# Antibody substitutions against a HicA family toxin

The target is a type II toxin-antitoxin system HicA family toxin from Bacteroidaceae.

Target sequence: MILIFVSLRRGSSVLHNFFVKLLKRKEAGVKYNELERLLKKAGCKLVDDGGRHPTWFSPKTGKHFQTSHHKSEEVKPGTLKSIKRDAGID

Starting antibody Fv (H: marks heavy-chain residues, L: light-chain residues and no prefix the target's, each chain numbered sequentially): VH: QVQLVESGGGLIQPGGSLRLSCAVSGFTFSKKAMTWVRQAPGKGLEWVSVIYLGGDADYADSVVGRFTISRDNSKNTLYLQMNSLRAEDTAVYYCASVSFTPDKPGAMEYWGQGTLVTVSS VL: DIQMTQSPSTLSASVGDRVTITCRASQSIGNPLAWYQQKPGKAPKLLIYDASKLQSGVPSRFSGSGSGTEFTLTISSLQPDDFATYYCQQFSSSLSFTFGQGTKVDIK

Folding the sequences together gives this model.
Amino acid sequence: MILIFVSLRRGSSVLHNFFVKLLKRKEAGVKYNELERLLKKAGCKLVDDGGRHPTWFSPKTGKHFQTSHHKSEEVKPGTLKSIKRDAGID
Amino acid sequence: QVQLVESGGGLIQPGGSLRLSCAVSGFTFSKKAMTWVRQAPGKGLEWVSVIYLGGDADYADSVVGRFTISRDNSKNTLYLQMNSLRAEDTAVYYCASVSFTPDKPGAMEYWGQGTLVTVSS
Amino acid sequence: DIQMTQSPSTLSASVGDRVTITCRASQSIGNPLAWYQQKPGKAPKLLIYDASKLQSGVPSRFSGSGSGTEFTLTISSLQPDDFATYYCQQFSSSLSFTFGQGTKVDIK
Repeated sequence: MILIFVSLRRGSSVLHNFFVKLLKRKEAGVKYNELERLLKKAGCKLVDDGGRHPTWFSPKTGKHFQTSHHKSEEVKPGTLKSIKRDAGID
Repeated sequence: QVQLVESGGGLIQPGGSLRLSCAVSGFTFSKKAMTWVRQAPGKGLEWVSVIYLGGDADYADSVVGRFTISRDNSKNTLYLQMNSLRAEDTAVYYCASVSFTPDKPGAMEYWGQGTLVTVSS
Repeated sequence: DIQMTQSPSTLSASVGDRVTITCRASQSIGNPLAWYQQKPGKAPKLLIYDASKLQSGVPSRFSGSGSGTEFTLTISSLQPDDFATYYCQQFSSSLSFTFGQGTKVDIK
């Protein structure tokens, strides 16, 4: 029932928000591309991509933190917890 | 050699529009955040806008809704579309690159020499 | 918004003087504070980043210090090339960049 009414605009933005909520609750099994979607939705900004690691900024916490150029790799659980804390989404 | 060159400034009447350009060479443009900073004659520096790598942008309150920052990574060019111009928008407009590395958070590292915009009847 | 207030607004000094310029934030900020030098008709030049780190190519007579709400730029022995206007700049969690109003250093 709820999923039927979730898609008012080409089906993407409301379903995207639902997947973002699910990803926020995960503590493992998150790939870097999924994490970066979560970061963008949470208001974090990608501020540098010319170094060894992509650099993000969180306006909620005022912190900079790194992700990975290896977008399909699973984020290690400890790293995921640390990034969520620095991003302000834990 | 890093080079930033602004263009598109000039004299415009209030209510008019201008588009500024900033041509960049000497670093990988697509991997840096970029900013516009302006300076009214005889006055201090005022931040105008920033554009991040993903295309997100932020604006100073004095210009939000009237100015639009954009970038074309294939041309290594930063733009500022200025609409509904007012006399208080009269300034030299500088483009600059912004470093956000952990050791240089938010520093405006490389600057152009500026382009003058005069808004006057 | 975070307001940045520099003091003094102007100062007169002689070659060889020690010069100190203060920048105060209206609320506590982290350390992403930068200092710029600007000469008439020229673009600003980055001197100090992250409150205390010297940009490459900047003479060692320039130094920065401070944290929280109060930051200083010091020129240990003023040289003729140092007569200019100096600006502090912060970047904060409000996603804004704010400059101080500037400090003009004139020859005495």

All structures and outcomes described here are computational predictions, not measurements.

## H:F100L/L:N31T/L:S96T

Introduced into the starting antibody, H:F100L/L:N31T/L:S96T boosts predicted binding. The starting antibody has no reliable pose, whereas this design docks with H:Leu100, in CDR-H3, against Val47 and its backbone hydrogen-bonded to His64. Neither new threonine makes a lasting contact. Leucine's fit against another aliphatic side chain is a plausible cause, though the three substitutions are not separated. This design becomes the baseline.

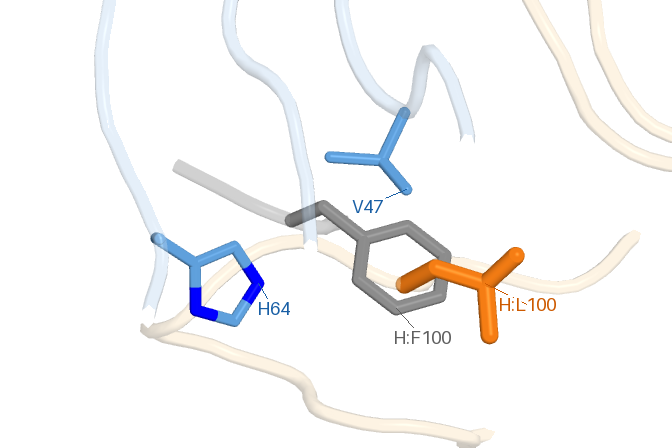
H:F100L beside Val47 and His64, with the old side chain in gray, the new one in orange and target residues in blue. Throughout, dashed lines are the polar contacts of just the one model drawn; the text goes by what most predictions agree on, which may be fewer bonds.

## H:D56Q/H:D103T

The computed verdict on H:D56Q/H:D103T is a gain. In CDR-H2, H:Asp56 forms a salt bridge with Lys45; the longer, neutral glutamine instead lies against that lysine and hydrogen-bonds to the Cys44 backbone. H:Leu53 also gains a backbone-to-backbone hydrogen bond with Leu46, suggesting that the loop settles against the target's strand. Position H:103 has no steady contact with either side chain. Both substitutions are carried forward.

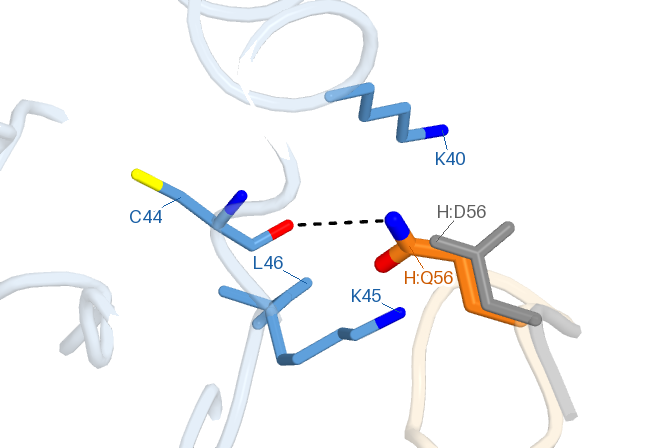
H:D56Q with Lys40, Cys44, Lys45 and Leu46.

## L:S92Y/L:L95V

For the L:S92Y/L:L95V design, predicted affinity holds about steady. In CDR-L3, L:Leu95 reaches Lys45, Phe57 and Pro59, but the shorter valine keeps only Pro59. Like the serine it replaces, L:Tyr92 finds no stable partner. The pose also shifts, which makes the lost contacts hard to weigh. The baseline stands.

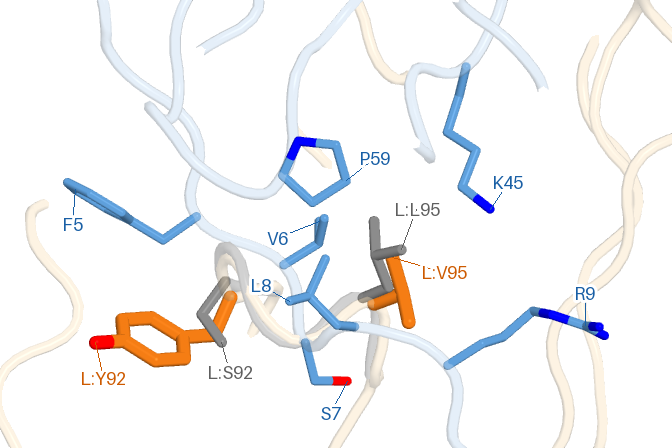
L:L95V and L:S92Y with Lys45, Pro59 and target residues Phe5 to Arg9, the baseline antibody superimposed on the new pose.

## H:L100S/L:L95M

Placed in the baseline, H:L100S/L:L95M severely impairs predicted binding. No dependable pose remains. Serine is probably too small and polar to replace H:Leu100 against Val47, while methionine puts a more flexible chain where L:Leu95 meets Lys45, Phe57 and Pro59. Either could contribute, and neither is kept.

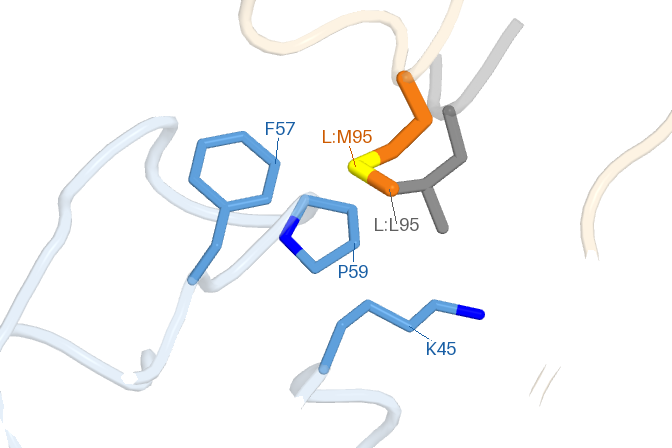
L:L95M with Lys45, Phe57 and Pro59.

## H:K31R

The prediction for H:K31R is essentially no change. In CDR-H1, the lysine rests on Asp49 and Gly50, while arginine preserves the charge but touches only Gly50. Elsewhere, H:Gly54 and H:Gln56 pick up contacts with Lys40, and H:Leu53 loses its backbone bond to Leu46. These changes may offset one another. Lysine stays.

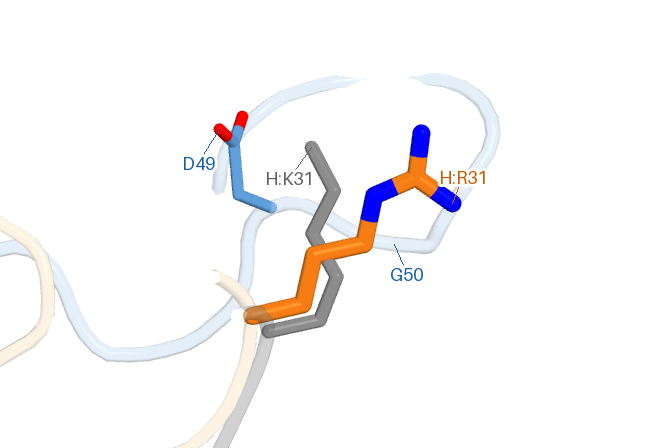
H:K31R with Asp49 and Gly50.

## H:G54L

With H:G54L, modelled affinity improves. Glycine, having no side chain, only grazes Lys40 and Leu46. Leucine packs against both and reaches Trp56 as well. It appears to cover a nonpolar patch formed by the target's leucine, its tryptophan and the hydrocarbon stem of its lysine. The gain belongs to this single CDR-H2 substitution, which joins the baseline.

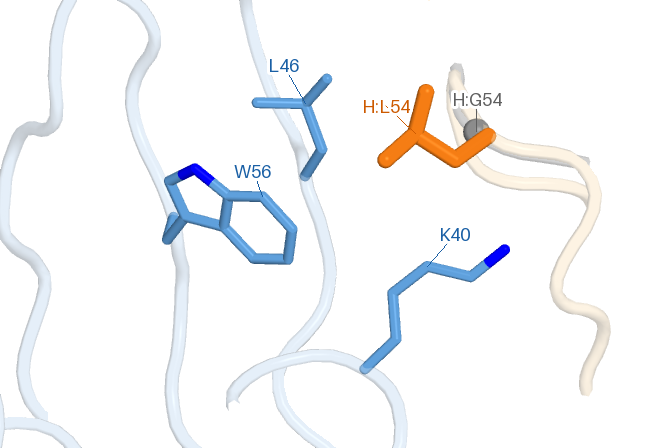
H:G54L with Lys40, Leu46 and Trp56.

## H:Q56R/H:L100I

Applied to the baseline, H:Q56R/H:L100I sharply weakens predicted binding. The antibody no longer docks with confidence. Arginine brings positive charge to a site where H:Gln56 lies against Lys40 and Lys45 and bonds to the Cys44 backbone, so repulsion is plausible. Isoleucine branches closer to the backbone than H:Leu100 and may fit Val47 less well. Their shares are unknown, and both are dropped.

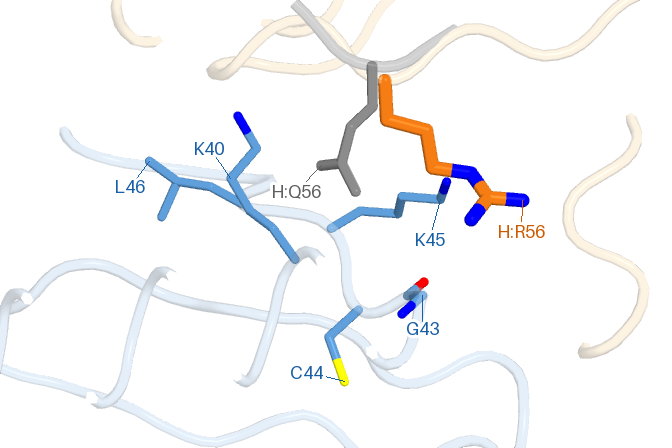
H:Q56R with Lys40, Gly43, Cys44, Lys45 and Leu46, superimposed on the baseline's pose.

## H:D58N/L:F91T/L:S93L

The computed result for H:D58N/L:F91T/L:S93L is little change. H:Asn58 gives up the aspartate's marginal contact with Lys45, and L:Thr91 loses the phenylalanine's packing on Phe57. However, L:Leu93 packs against Phe57 and Pro59, which serine only brushes. L:Ser94 also reaches Phe57, while L:Leu95 leaves Phe57 and Lys45. CDR-L3 seems able to cover this patch in more than one way. The baseline is retained.

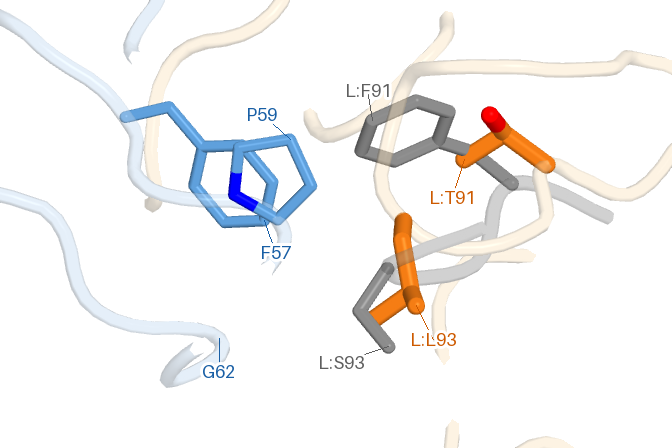
L:S93L and L:F91T with Phe57, Pro59 and Gly62.

## H:L100Q/L:S93D

For H:L100Q/L:S93D, predicted affinity declines. Like leucine, H:Gln100 touches Val47 and bonds to His64, and its backbone now bonds to Asp48. L:Asp93 settles against Pro59. H:Lys31 gains backbone bonds with Asp49 and Gly50, and H:Lys32 a salt bridge with Asp48.

CDR-H2, however, loses three interactions: H:Tyr52 with Lys45, H:Leu54 with Trp56, and H:Gln56 with the Cys44 backbone. The new polar contacts, which must compete with water, apparently do not make up for them. Neither substitution is kept.

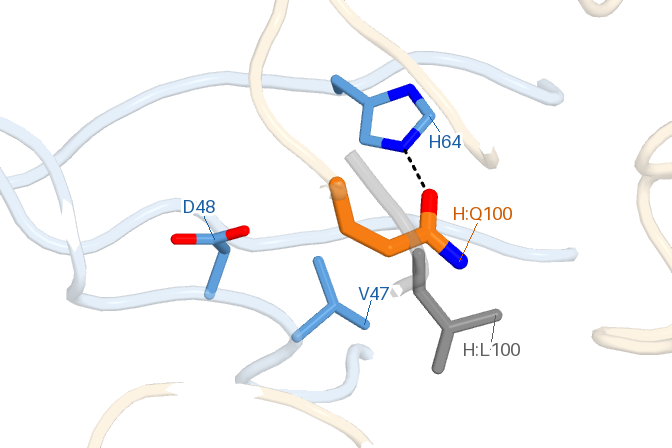
H:L100Q with Val47, Asp48 and His64.

## H:Y52H/H:D58A/H:T101D

Built into the baseline, H:Y52H/H:D58A/H:T101D greatly reduces expected binding. The model finds no convincing pose. Histidine offers a smaller, more polar ring where H:Tyr52 spans Lys45 and Val47, and alanine removes a negative charge near Lys45. H:Thr101 rests on Asp48, so aspartate there could bring like charges together. Any of these may matter, and the baseline is unchanged.

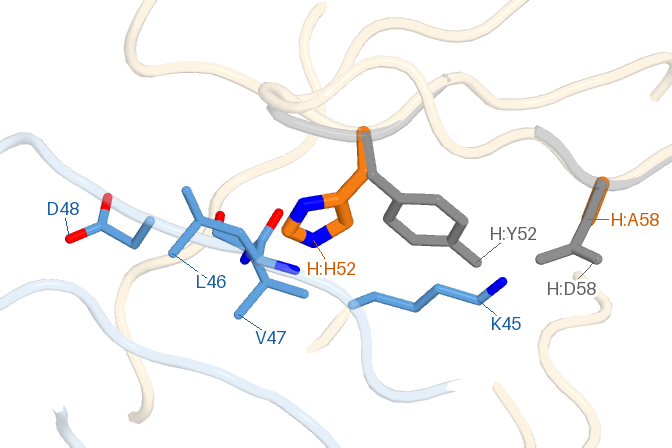
H:Y52H and H:D58A with Lys45, Leu46, Val47 and Asp48, superimposed on the baseline's pose.

## H:L53H/H:Q56H/H:P102Q

The predicted effect of H:L53H/H:Q56H/H:P102Q is a large loss. This design has no credible pose, and all three replaced residues contact the target in the baseline. H:Leu53 runs along Leu46 to Asp49, H:Gln56 engages Lys40, Cys44 and Lys45, and H:Pro102 packs against His64. Histidine rings may fit the first two sites poorly, and removing proline may loosen CDR-H3. All three are discarded.

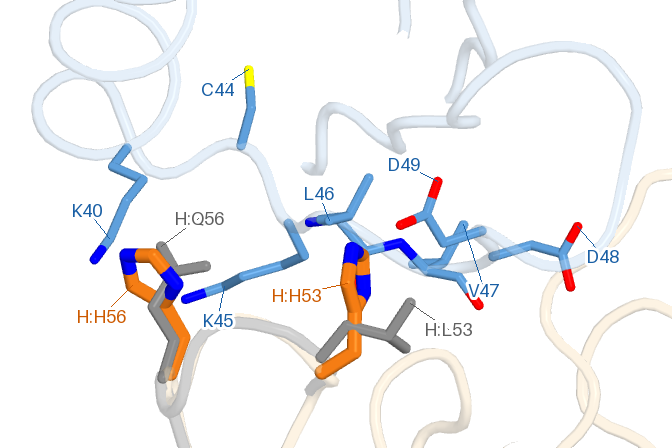
H:L53H and H:Q56H with Lys40 and Cys44 to Asp49, superimposed on the baseline's pose.

## L:F91Y/L:L95M

For the L:F91Y/L:L95M design, computed affinity falls. L:Phe91 packs against Phe57, but tyrosine, with its added hydroxyl, scarcely reaches it. L:Met95 keeps leucine's contacts with Phe57 and Pro59 and loses Lys45. Looser nonpolar packing may explain the decline, and the pair is set aside. Because a pose survives with methionine here, H:L100S looks the likelier cause of the earlier loss of docking, although the baselines differ.

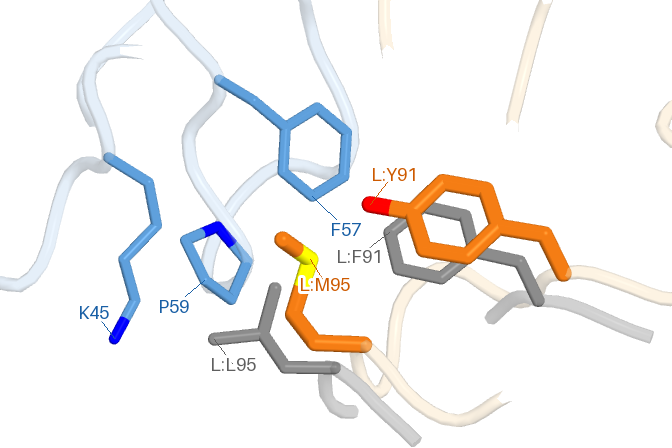
L:L95M and L:F91Y with Lys45, Phe57 and Pro59.

## H:L53V/L:L95I

Swapped into the baseline, H:L53V/L:L95I strengthens predicted binding. H:Val53 preserves the backbone bond with Leu46 and the packing on Leu46, Val47 and Asp48. It gives up Asp49, whose backbone now bonds to that of H:Lys31. Valine favors extended conformations, and its smaller size may let CDR-H1 approach. L:Ile95 keeps Phe57 and Pro59 but loses Lys45, as methionine does, so that contact seems dispensable. The pair shares the credit and enters the baseline.

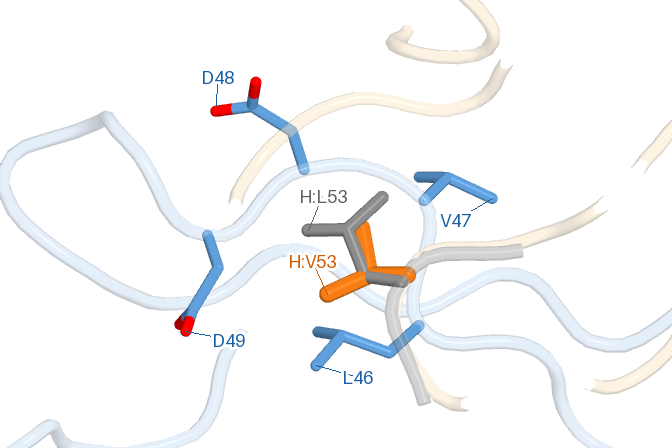
H:L53V with Leu46, Val47, Asp48 and Asp49.

## L:S93T

The modelled outcome of L:S93T is no appreciable change. Threonine's extra methyl group turns serine's glancing contacts with Phe57 and Gly62 into packing, and the H:Leu54 backbone gains a bond to Lys40. Meanwhile, L:Phe91 leaves Phe57, and H:Asp58 loses the salt bridge with Lys45 that it makes in this baseline. The exchange appears even, and serine remains.

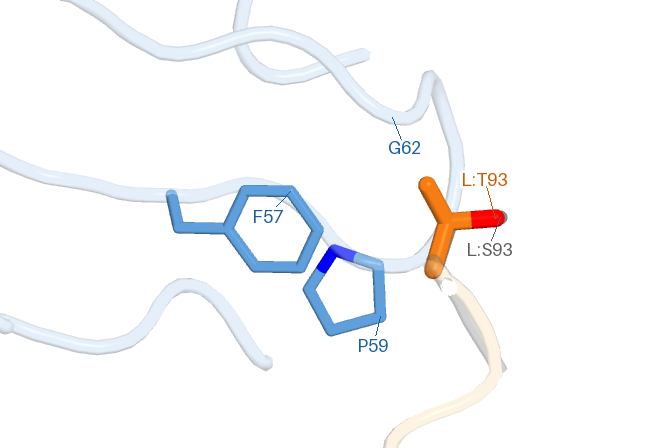
L:S93T with Phe57, Pro59 and Gly62.

## H:Y52F/H:V53P/L:I95V

For H:Y52F/H:V53P/L:I95V, predicted affinity drops steeply. H:Phe52 retains tyrosine's packing on Lys45 and Val47. H:Pro53, which lacks a backbone NH, loses the hydrogen bond with Leu46 and the contacts with Val47 and Asp48. L:Val95 again reaches Pro59 but not Phe57. Since an earlier design tolerates valine there, proline's disruption of the strand contact is the leading suspect, though it is not tested alone. The baseline stands.

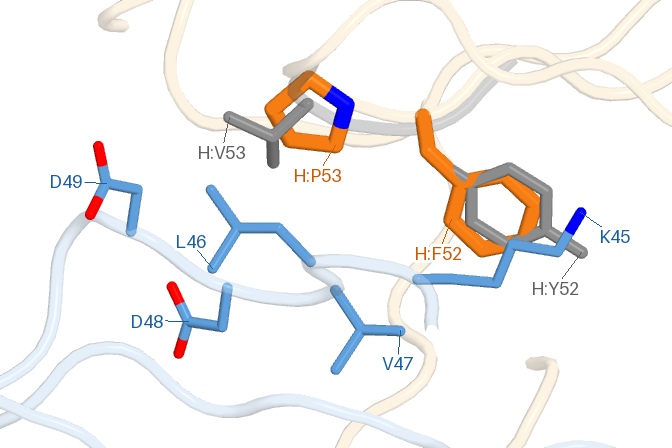
H:V53P and H:Y52F with Lys45, Leu46, Val47, Asp48 and Asp49.

## The resulting antibody

The best design is the baseline reached with H:L53V/L:L95I, which also carries H:G54L, H:D56Q, H:F100L, H:D103T, L:N31T and L:S96T. It has a confidently modelled interface and is predicted to bind far better than the starting antibody.

Final sequence: VH: QVQLVESGGGLIQPGGSLRLSCAVSGFTFSKKAMTWVRQAPGKGLEWVSVIYVLGQADYADSVVGRFTISRDNSKNTLYLQMNSLRAEDTAVYYCASVSLTPTKPGAMEYWGQGTLVTVSS VL: DIQMTQSPSTLSASVGDRVTITCRASQSIGTPLAWYQQKPGKAPKLLIYDASKLQSGVPSRFSGSGSGTEFTLTISSLQPDDFATYYCQQFSSSITFTFGQGTKVDIK

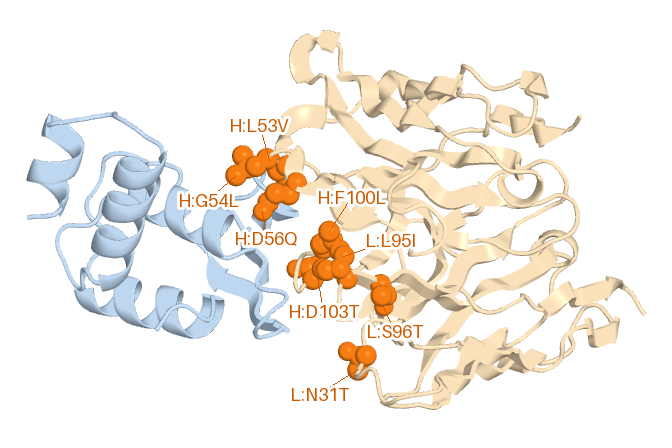
The final complex, with the target in pale blue, the antibody in pale orange and side chains that differ from the start as orange spheres.

## What the target favors

The predictions favor a CDR-H2 that lies along the Lys45 to Asp48 strand. It needs an aromatic ring at H:52, over Lys45 and Val47, and a compact aliphatic residue at H:53 whose backbone can bond to Leu46. Leucine at H:54, covering Lys40, Leu46 and Trp56, is the one improvement shown in isolation. Neutral glutamine at H:56 reaches the Cys44 backbone, while the salt bridge from H:Asp58 to Lys45 seems less essential.

Around this core, the models favor H:Leu100 against Val47 and His64, supported by H:Thr101 on Asp48, H:Pro102 on His64 and H:Lys31 on Asp49 and Gly50. Phe57 and Pro59 call for nonpolar cover, supplied by L:Phe91 and L:Ile95.

The predictions argue against proline at H:53, polar or β-branched replacements for H:Leu100, histidine at H:52, H:53 or H:56, and like charges facing Lys40, Lys45 or Asp48. These warnings all come from combined substitutions and remain inferences. Extra polar bonds or added bulk at L:93 bring no predicted gain when contacts are lost elsewhere.